Client: The site on this TonB family protein from Citrobacter combines a strand's backbone, exposed aromatic rings and several positive charges. How can a nanobody satisfy all three?

Target: MESNQPKLLASAFPTYPYYAVANRIEGFVEVKYDIGSDGRISKVWIMKSEPQHLFDSSVISAMSKWRYEKDKPTRGMTKNIKFKLRHL

Starting nanobody: QVQLQESGGGLVQAGGSLRLSCAASGSIFNIEYMGWYRQAPGKEREFVATISSGGSTNYADSVKGRFTISRDNAKNTVYLQMNSLKPEDTAVYYCAVLKADSRNDVILVFYWGQGTQVTVSS

Co-folded model of the target and the binder:
Amino acid sequence: MESNQPKLLASAFPTYPYYAVANRIEGFVEVKYDIGSDGRISKVWIMKSEPQHLFDSSVISAMSKWRYEKDKPTRGMTKNIKFKLRHL
Amino acid sequence: QVQLQESGGGLVQAGGSLRLSCAASGSIFNIEYMGWYRQAPGKEREFVATISSGGSTNYADSVKGRFTISRDNAKNTVYLQMNSLKPEDTAVYYCAVLKADSRNDVILVFYWGQGTQVTVSS
């Protein structure tokens, strides 16, 4: 069942870190985050990342640009952000 | 599946200009970033420039002020205007795209093509 969770209205996706592209590194970041009344993310926790630290800042930077519905503060949102490479 | 078609490479004298193009086709939904990487002989592939779907740009320090990235979202095409070219810019230039899927978790898939040669003679 869908909850009364705020809808994501505007987003930016993480860039793929340039070092990771050059060295063909894939990975993921699992985050927990809270959404404030202004529709901005108020807190972010890195719950797990592999490789450790490598993708974290790209994810946090992107999330700082996310905008949700206002007046629906929410705690404990979660996401897993996966980084994959494909050669054409 | 995504297809990437680079064009616009070639031989140019130092101080000259080139404009690279890359069109993405096939499975093109959710292309968030388009950009360019380059690789000189015997060196690692390095970042050149990227542009988000919203138009935000980022450049390697070595090309700032000389290169300009732009994109046409309707055509899923990215351009790199390269001015004041130096012999150090000689490399294979690879078009790159980053697809994002956020239905549940976020999945970012980076694709790059076969490249186009840029040669800058002194």

Consultant: It starts by pairing CDR3 with the target strand through backbone hydrogen bonds, from N80 to R86. Its side chains meet target F13, Y16, K82 and K84, while the framework and CDR2 reach the helical patch around Y18 and V21. Numbering is sequential along each chain, with no antibody scheme. Every structure and binding effect here is predicted, and none is measured.

Client: What about E32S, Y33D and L108Y? Binder E32 touches target F13, Y33 touches F13 and T15, and L108 lies against F13, P14, I81 and F83.

Consultant: They are expected to hurt badly, so the starting design remains the current lead. No reliable complex emerges. Tyrosine may crowd the space at 108, but three simultaneous edits obscure the cause.

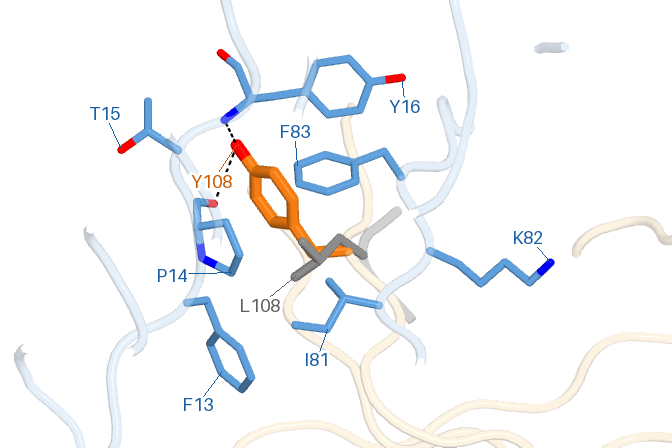
L108Y beside target F13, P14, I81 and F83, with the old side chain gray, the new one orange and target residues blue. The close-ups each come from a single predicted structure, whose polar contacts are dashed; only those that persist from model to model count as bonds in the text.

Client: And E32L, L98F and V109T? Binder E32 meets target F13, L98 meets Y16, and V109 meets K84 and R86.

Consultant: This combination is expected to help and becomes the current lead. L32 and T109 keep the same partners, F98 spreads across target P14, T15 and Y16, and binder Y37 gains Y18. Broader nonpolar contact may explain it, though no edit earns the credit alone.

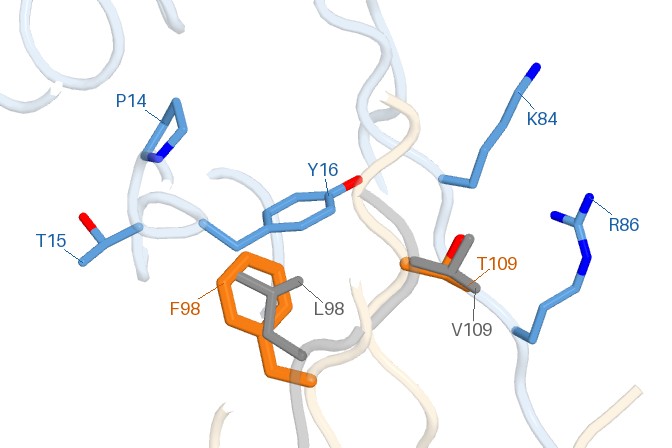
L98F and V109T with target P14, T15, Y16, K84 and R86.

Client: Binder D105 now touches target N80 and forms a salt bridge with K82. L108 rests by F13 and F83, and Y111 by R86 and L88. What do D105F, L108W and Y111T do?

Consultant: They are expected to hurt severely, leaving no dependable pose. Losing the charge pair or forcing tryptophan into leucine's space could each contribute.

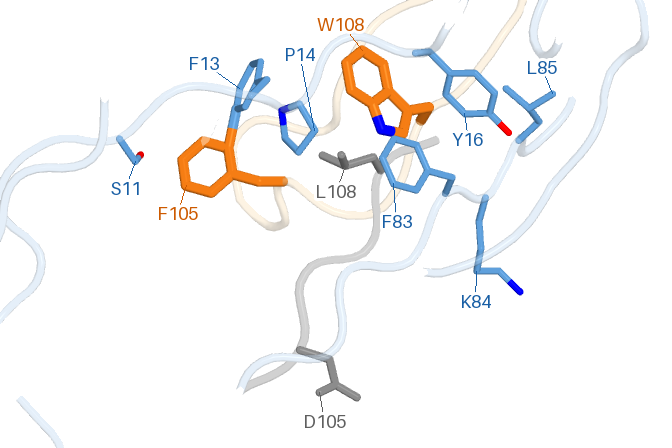
L108W and D105F with target F13, P14, Y16 and F83.

Client: How about D105P, F110I and Y111P? Binder D105 pairs with target K82, F110 contacts Y16, V21 and L85, and Y111 contacts R86 and L88.

Consultant: Expect these to hurt greatly, with the binding arrangement unresolved. Proline restricts the backbone and lacks an amide hydrogen, so two of them may disrupt the paired strand.

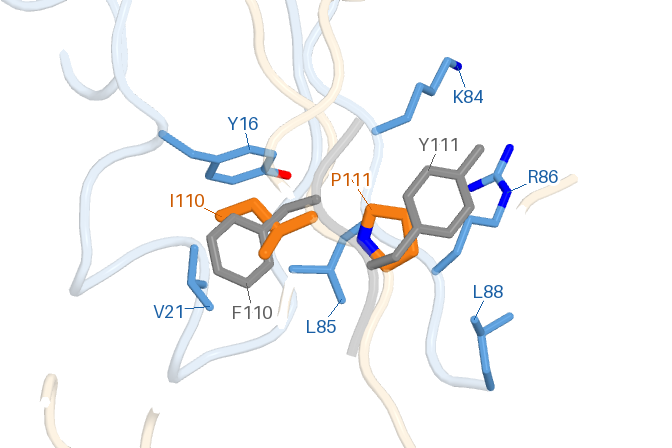
F110I and Y111P overlaid on the earlier pose, near target Y16, V21, L85 and R86.

Client: What does F98P do alone? That binder ring covers target P14, T15 and Y16.

Consultant: It is expected to hurt a great deal, and the nanobody has no convincing placement. Proline probably sacrifices both the ring's coverage and the backbone shape at the base of CDR3.

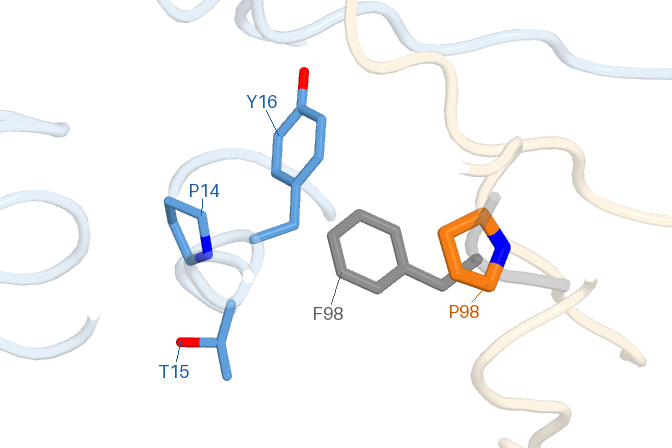
F98P overlaid on the earlier pose, beside target P14, T15 and Y16.

Client: And N58D in CDR2? Binder N58 starts out hydrogen-bonded to target Y18, but has no consistent contact in the current lead.

Consultant: This edit is expected to help, and it carries forward. Binder D58 and T50 both hydrogen-bond to target Y18, although Y37 loses touch with it. A carboxylate is plausibly a better acceptor for the tyrosine hydroxyl than an amide.

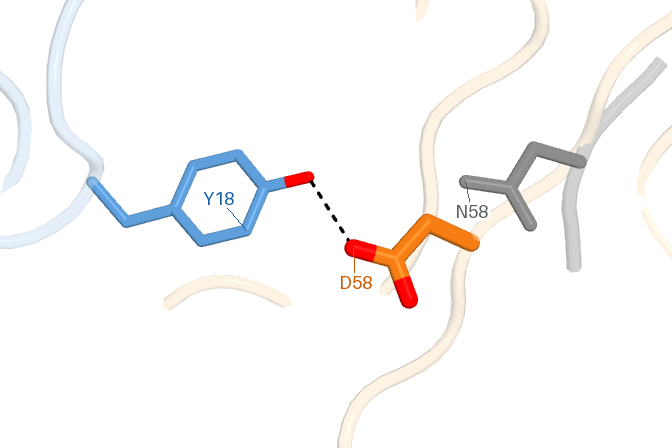
N58D beside target Y18.

Client: What about L108Y by itself? The leucine sits among target F13, P14, I81 and F83, and its backbone bonds to K82 and K84.

Consultant: Even alone it is expected to hurt badly, giving no trustworthy complex. With the backbone held against the strand, a large ring probably has nowhere to go. This could also account for the first design's result.

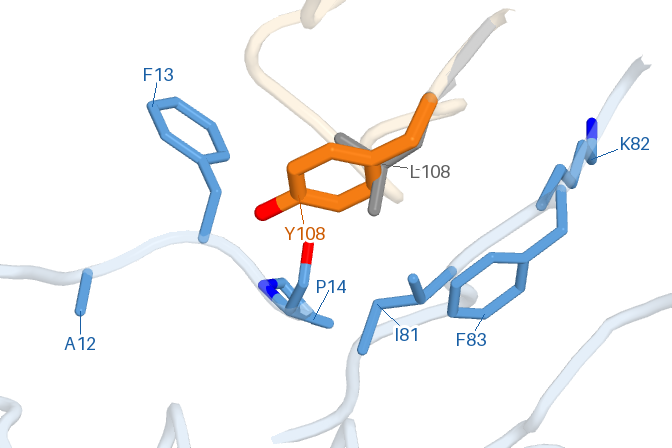
L108Y overlaid on the earlier pose, among target F13, P14, I81 and F83.

Client: Consider Y33D, N104D and F110A. Binder Y33 touches target T15, N104 grazes K79, and F110 contacts Y16, V21 and L85.

Consultant: Together they are expected to help, and all three enter the current lead. The aspartates only brush their partners. A110 keeps target Y16, L85 and its backbone bonds to K84 and R86. Binder F98 trades T15 for V21, and Y37 gains Y18 and A22, while T50 loses its hydrogen bond and V2 leaves L88. Alanine may let its neighbours settle closer, but the added negative charge could also matter.

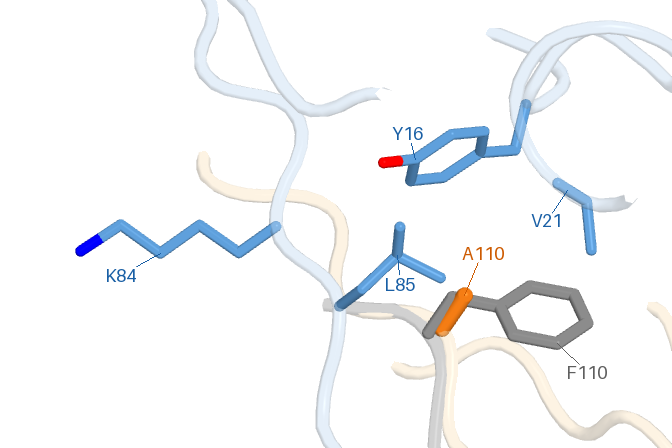
F110A with target Y16, V21, K84 and L85.

Client: Does L32I matter, where the binder's leucine leans on target F13?

Consultant: It is expected to make no real difference, so L32 stays. Isoleucine touches the same ring, suggesting that this contact tolerates either branching pattern.

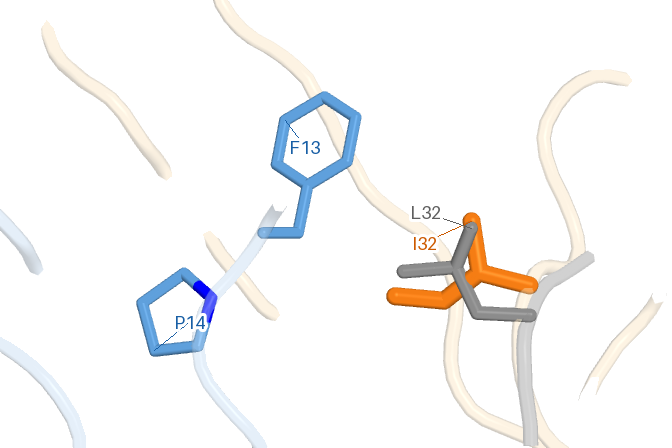
L32I beside target F13 and P14.

Client: What of D105L, V106T and Y111R? Binder D105 pairs with target K82, and Y111 lies against R86. V106 touches F13 and I81, with backbone bonds to N80 and K82.

Consultant: The set is expected to hurt substantially. L105 contacts target F13 and the salt bridge disappears, T106 retains only the K82 backbone pairing, and R111 brings positive charge beside R86. Binder A110 also loses L85, and W112 its backbone bond to R86. Both ends of the pairing seem to loosen.

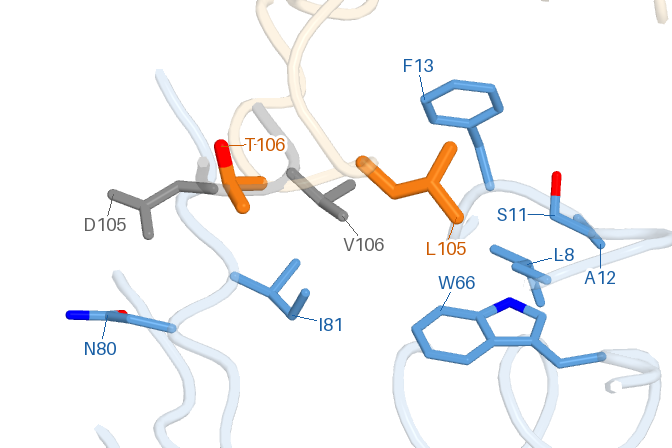
V106T and D105L near target F13, N80 and I81.

Client: And D58F? The binder's aspartate both touches target Y18 and hydrogen-bonds to it.

Consultant: That is expected to hurt. Phenylalanine still contacts Y18 but cannot make the hydrogen bond, which seems to be worth more here than an extra ring.

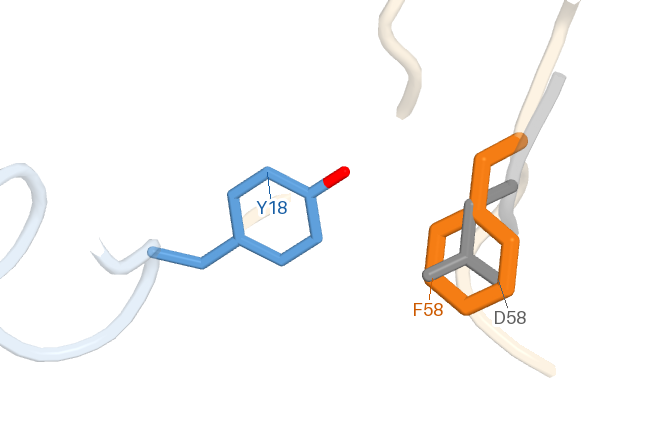
D58F beside target Y18.

Client: What happens with A110H, where the binder's alanine meets target Y16 and L85?

Consultant: It is expected to hurt considerably. Histidine keeps the backbone bonds and adds target V21, while binder F98 shifts from V21 to T15, Y37 loses Y18, and L108 trades Y16 for F13 and P14. A polar ring may suit this nonpolar spot poorly and displace its neighbours.

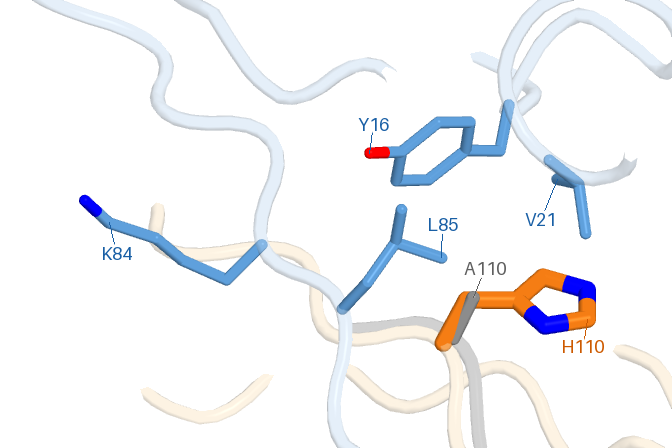
A110H with target Y16, V21, K84 and L85.

Client: How do T50Q, D58P and Y111R fare? Binder T50 touches target Y18, D58 hydrogen-bonds to it, and Y111 rests on R86.

Consultant: They are expected to hurt heavily. Q50 and P58 touch Y18 without hydrogen bonding, and R111 sits near the like-charged R86. Binder T109 loses K84, A110 loses L85, and W112 loses its backbone bond to R86. Either affected region could be responsible.

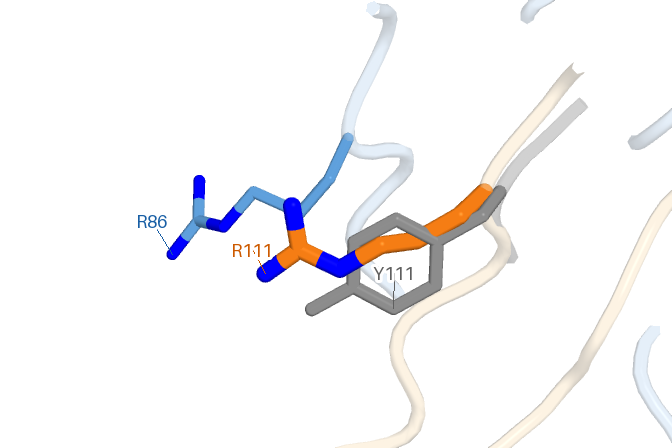
Y111R beside target R86.

Client: And L108I? In the current lead, that leucine contacts target T15, Y16 and F83.

Consultant: This one is expected to help, and I108 joins the current lead. It keeps Y16, F83 and the backbone bonds, and exchanges T15 for F13 and P14. Isoleucine branches close to the backbone, which favors strand geometry and may fit this recess better.

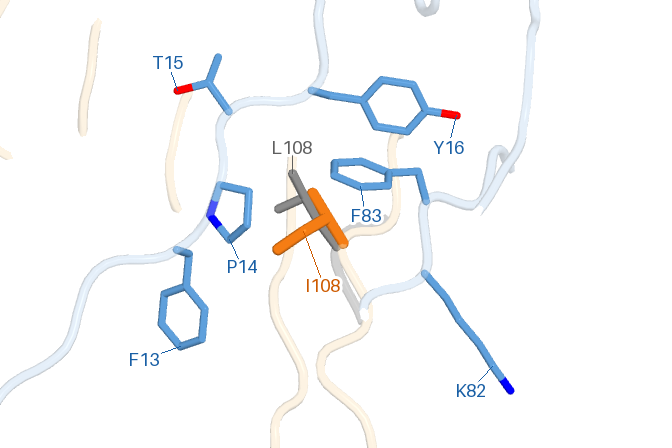
L108I among target F13, P14, T15, Y16 and F83.

Client: Take D33L, A100I and I108Y. Binder D33 skims target T15, A100 touches F13, and I108 meets F13, P14, Y16 and F83.

Consultant: These are expected to hurt sharply, and no credible pose results. Tyrosine at 108 is again the likely cause, so we learn little about the other two edits.

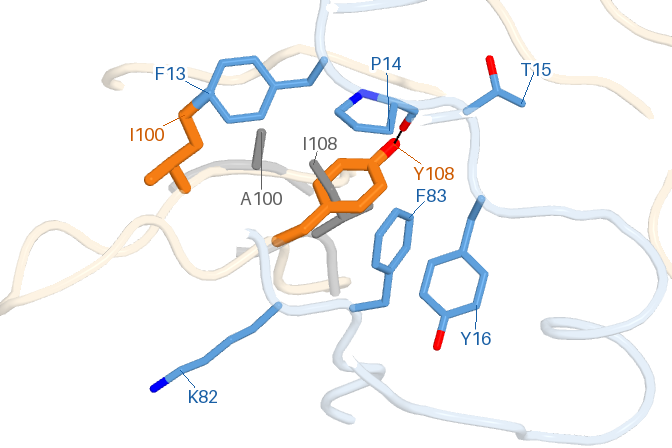
I108Y and A100I with target F13, P14, Y16 and F83.

Client: What about I108P? Besides those side-chain contacts, the isoleucine's backbone bonds to target K82 and K84.

Consultant: Proline is expected to hurt markedly. It retains P14, F83 and the K84 bond, but loses F13, Y16 and the K82 bond. Binder D105 loses N80 and its salt bridge, and V106 its backbone bond to N80. The missing amide hydrogen probably lets that end of the strand peel away.

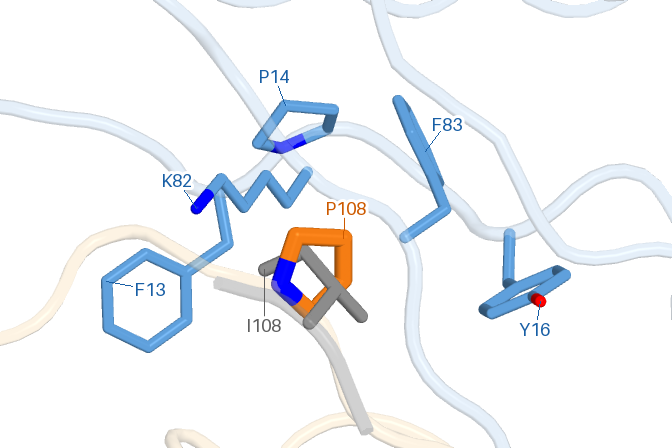
I108P with target F13, P14, Y16, K82 and F83.

Client: And L32M, I107Y and Y111F? Binder L32 touches target F13, I107 lies across K82 and K84, and Y111 meets R86.

Consultant: The trio is expected to hurt. All three keep their partners, and F111 adds target L88, so the contacts do not explain the decline.

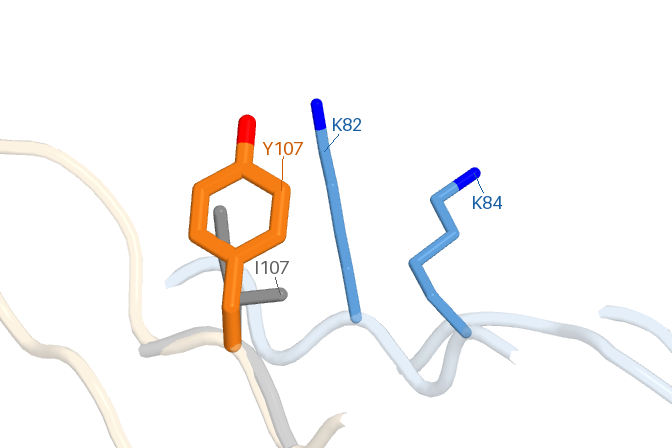
I107Y beside target K82 and K84.

Client: What does Y111R do alone, replacing the binder ring that rests on target R86?

Consultant: It is expected to hurt greatly. R111 touches L88 instead, and binder T109 moves from K84 to R86. The arginine may be avoiding a like charge and giving up the ring's packing. It could also contribute to both earlier results involving this edit.

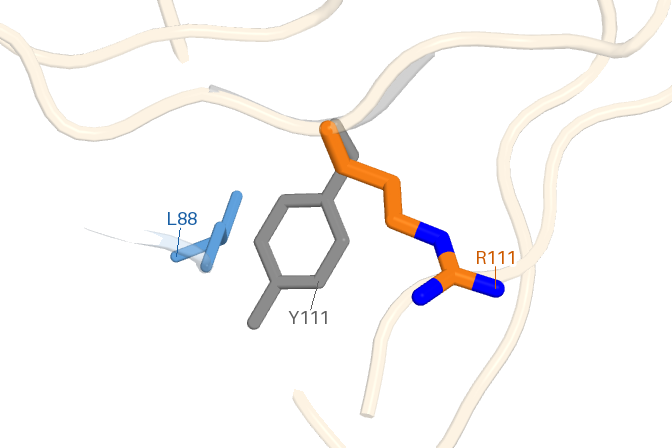
Y111R near target L88, with the old binder overlaid on the new pose.

Client: Which design comes out best overall?

Consultant: The one combining E32L, Y33D, N58D, L98F, N104D, L108I, V109T and F110A. It is predicted to bind far better than the start, with a confidently modelled interface.

Final nanobody: QVQLQESGGGLVQAGGSLRLSCAASGSIFNILDMGWYRQAPGKEREFVATISSGGSTDYADSVKGRFTISRDNAKNTVYLQMNSLKPEDTAVYYCAVFKADSRDDVIITAYWGQGTQVTVSS

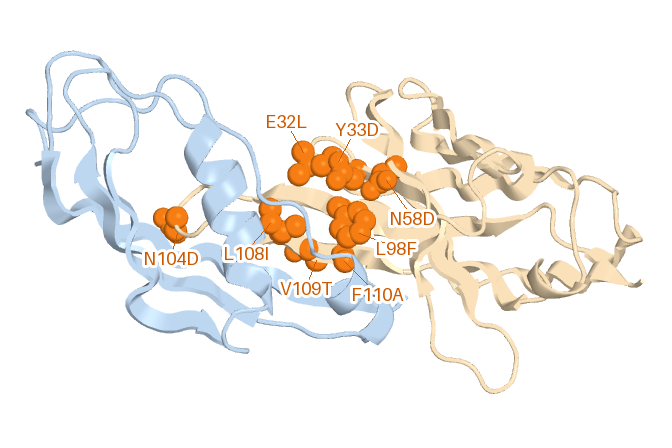
The whole final complex, with the target pale blue, the binder pale orange and side chains that differ from the start as orange spheres.

Client: So what does this target want from a binder?

Consultant: The predictions favor an unbroken CDR3 strand, with binder positions 106, 108 and 110 pairing with target N80, K82, K84 and R86. Position 108 prefers a compact aliphatic side chain, especially isoleucine, against target F13, P14, Y16 and F83. At 58, aspartate supplies a hydrogen-bond acceptor for target Y18.

With less certainty, because these edits come in groups, they favor phenylalanine at 98 and alanine at 110 around target Y16 and V21, and aspartate at 105 opposite K82. Leucine or isoleucine serves at 32, and tyrosine at 111 suits target R86.

They argue against large rings at 108, proline at 98 or within the paired strand, phenylalanine at 58, histidine at 110 and arginine at 111.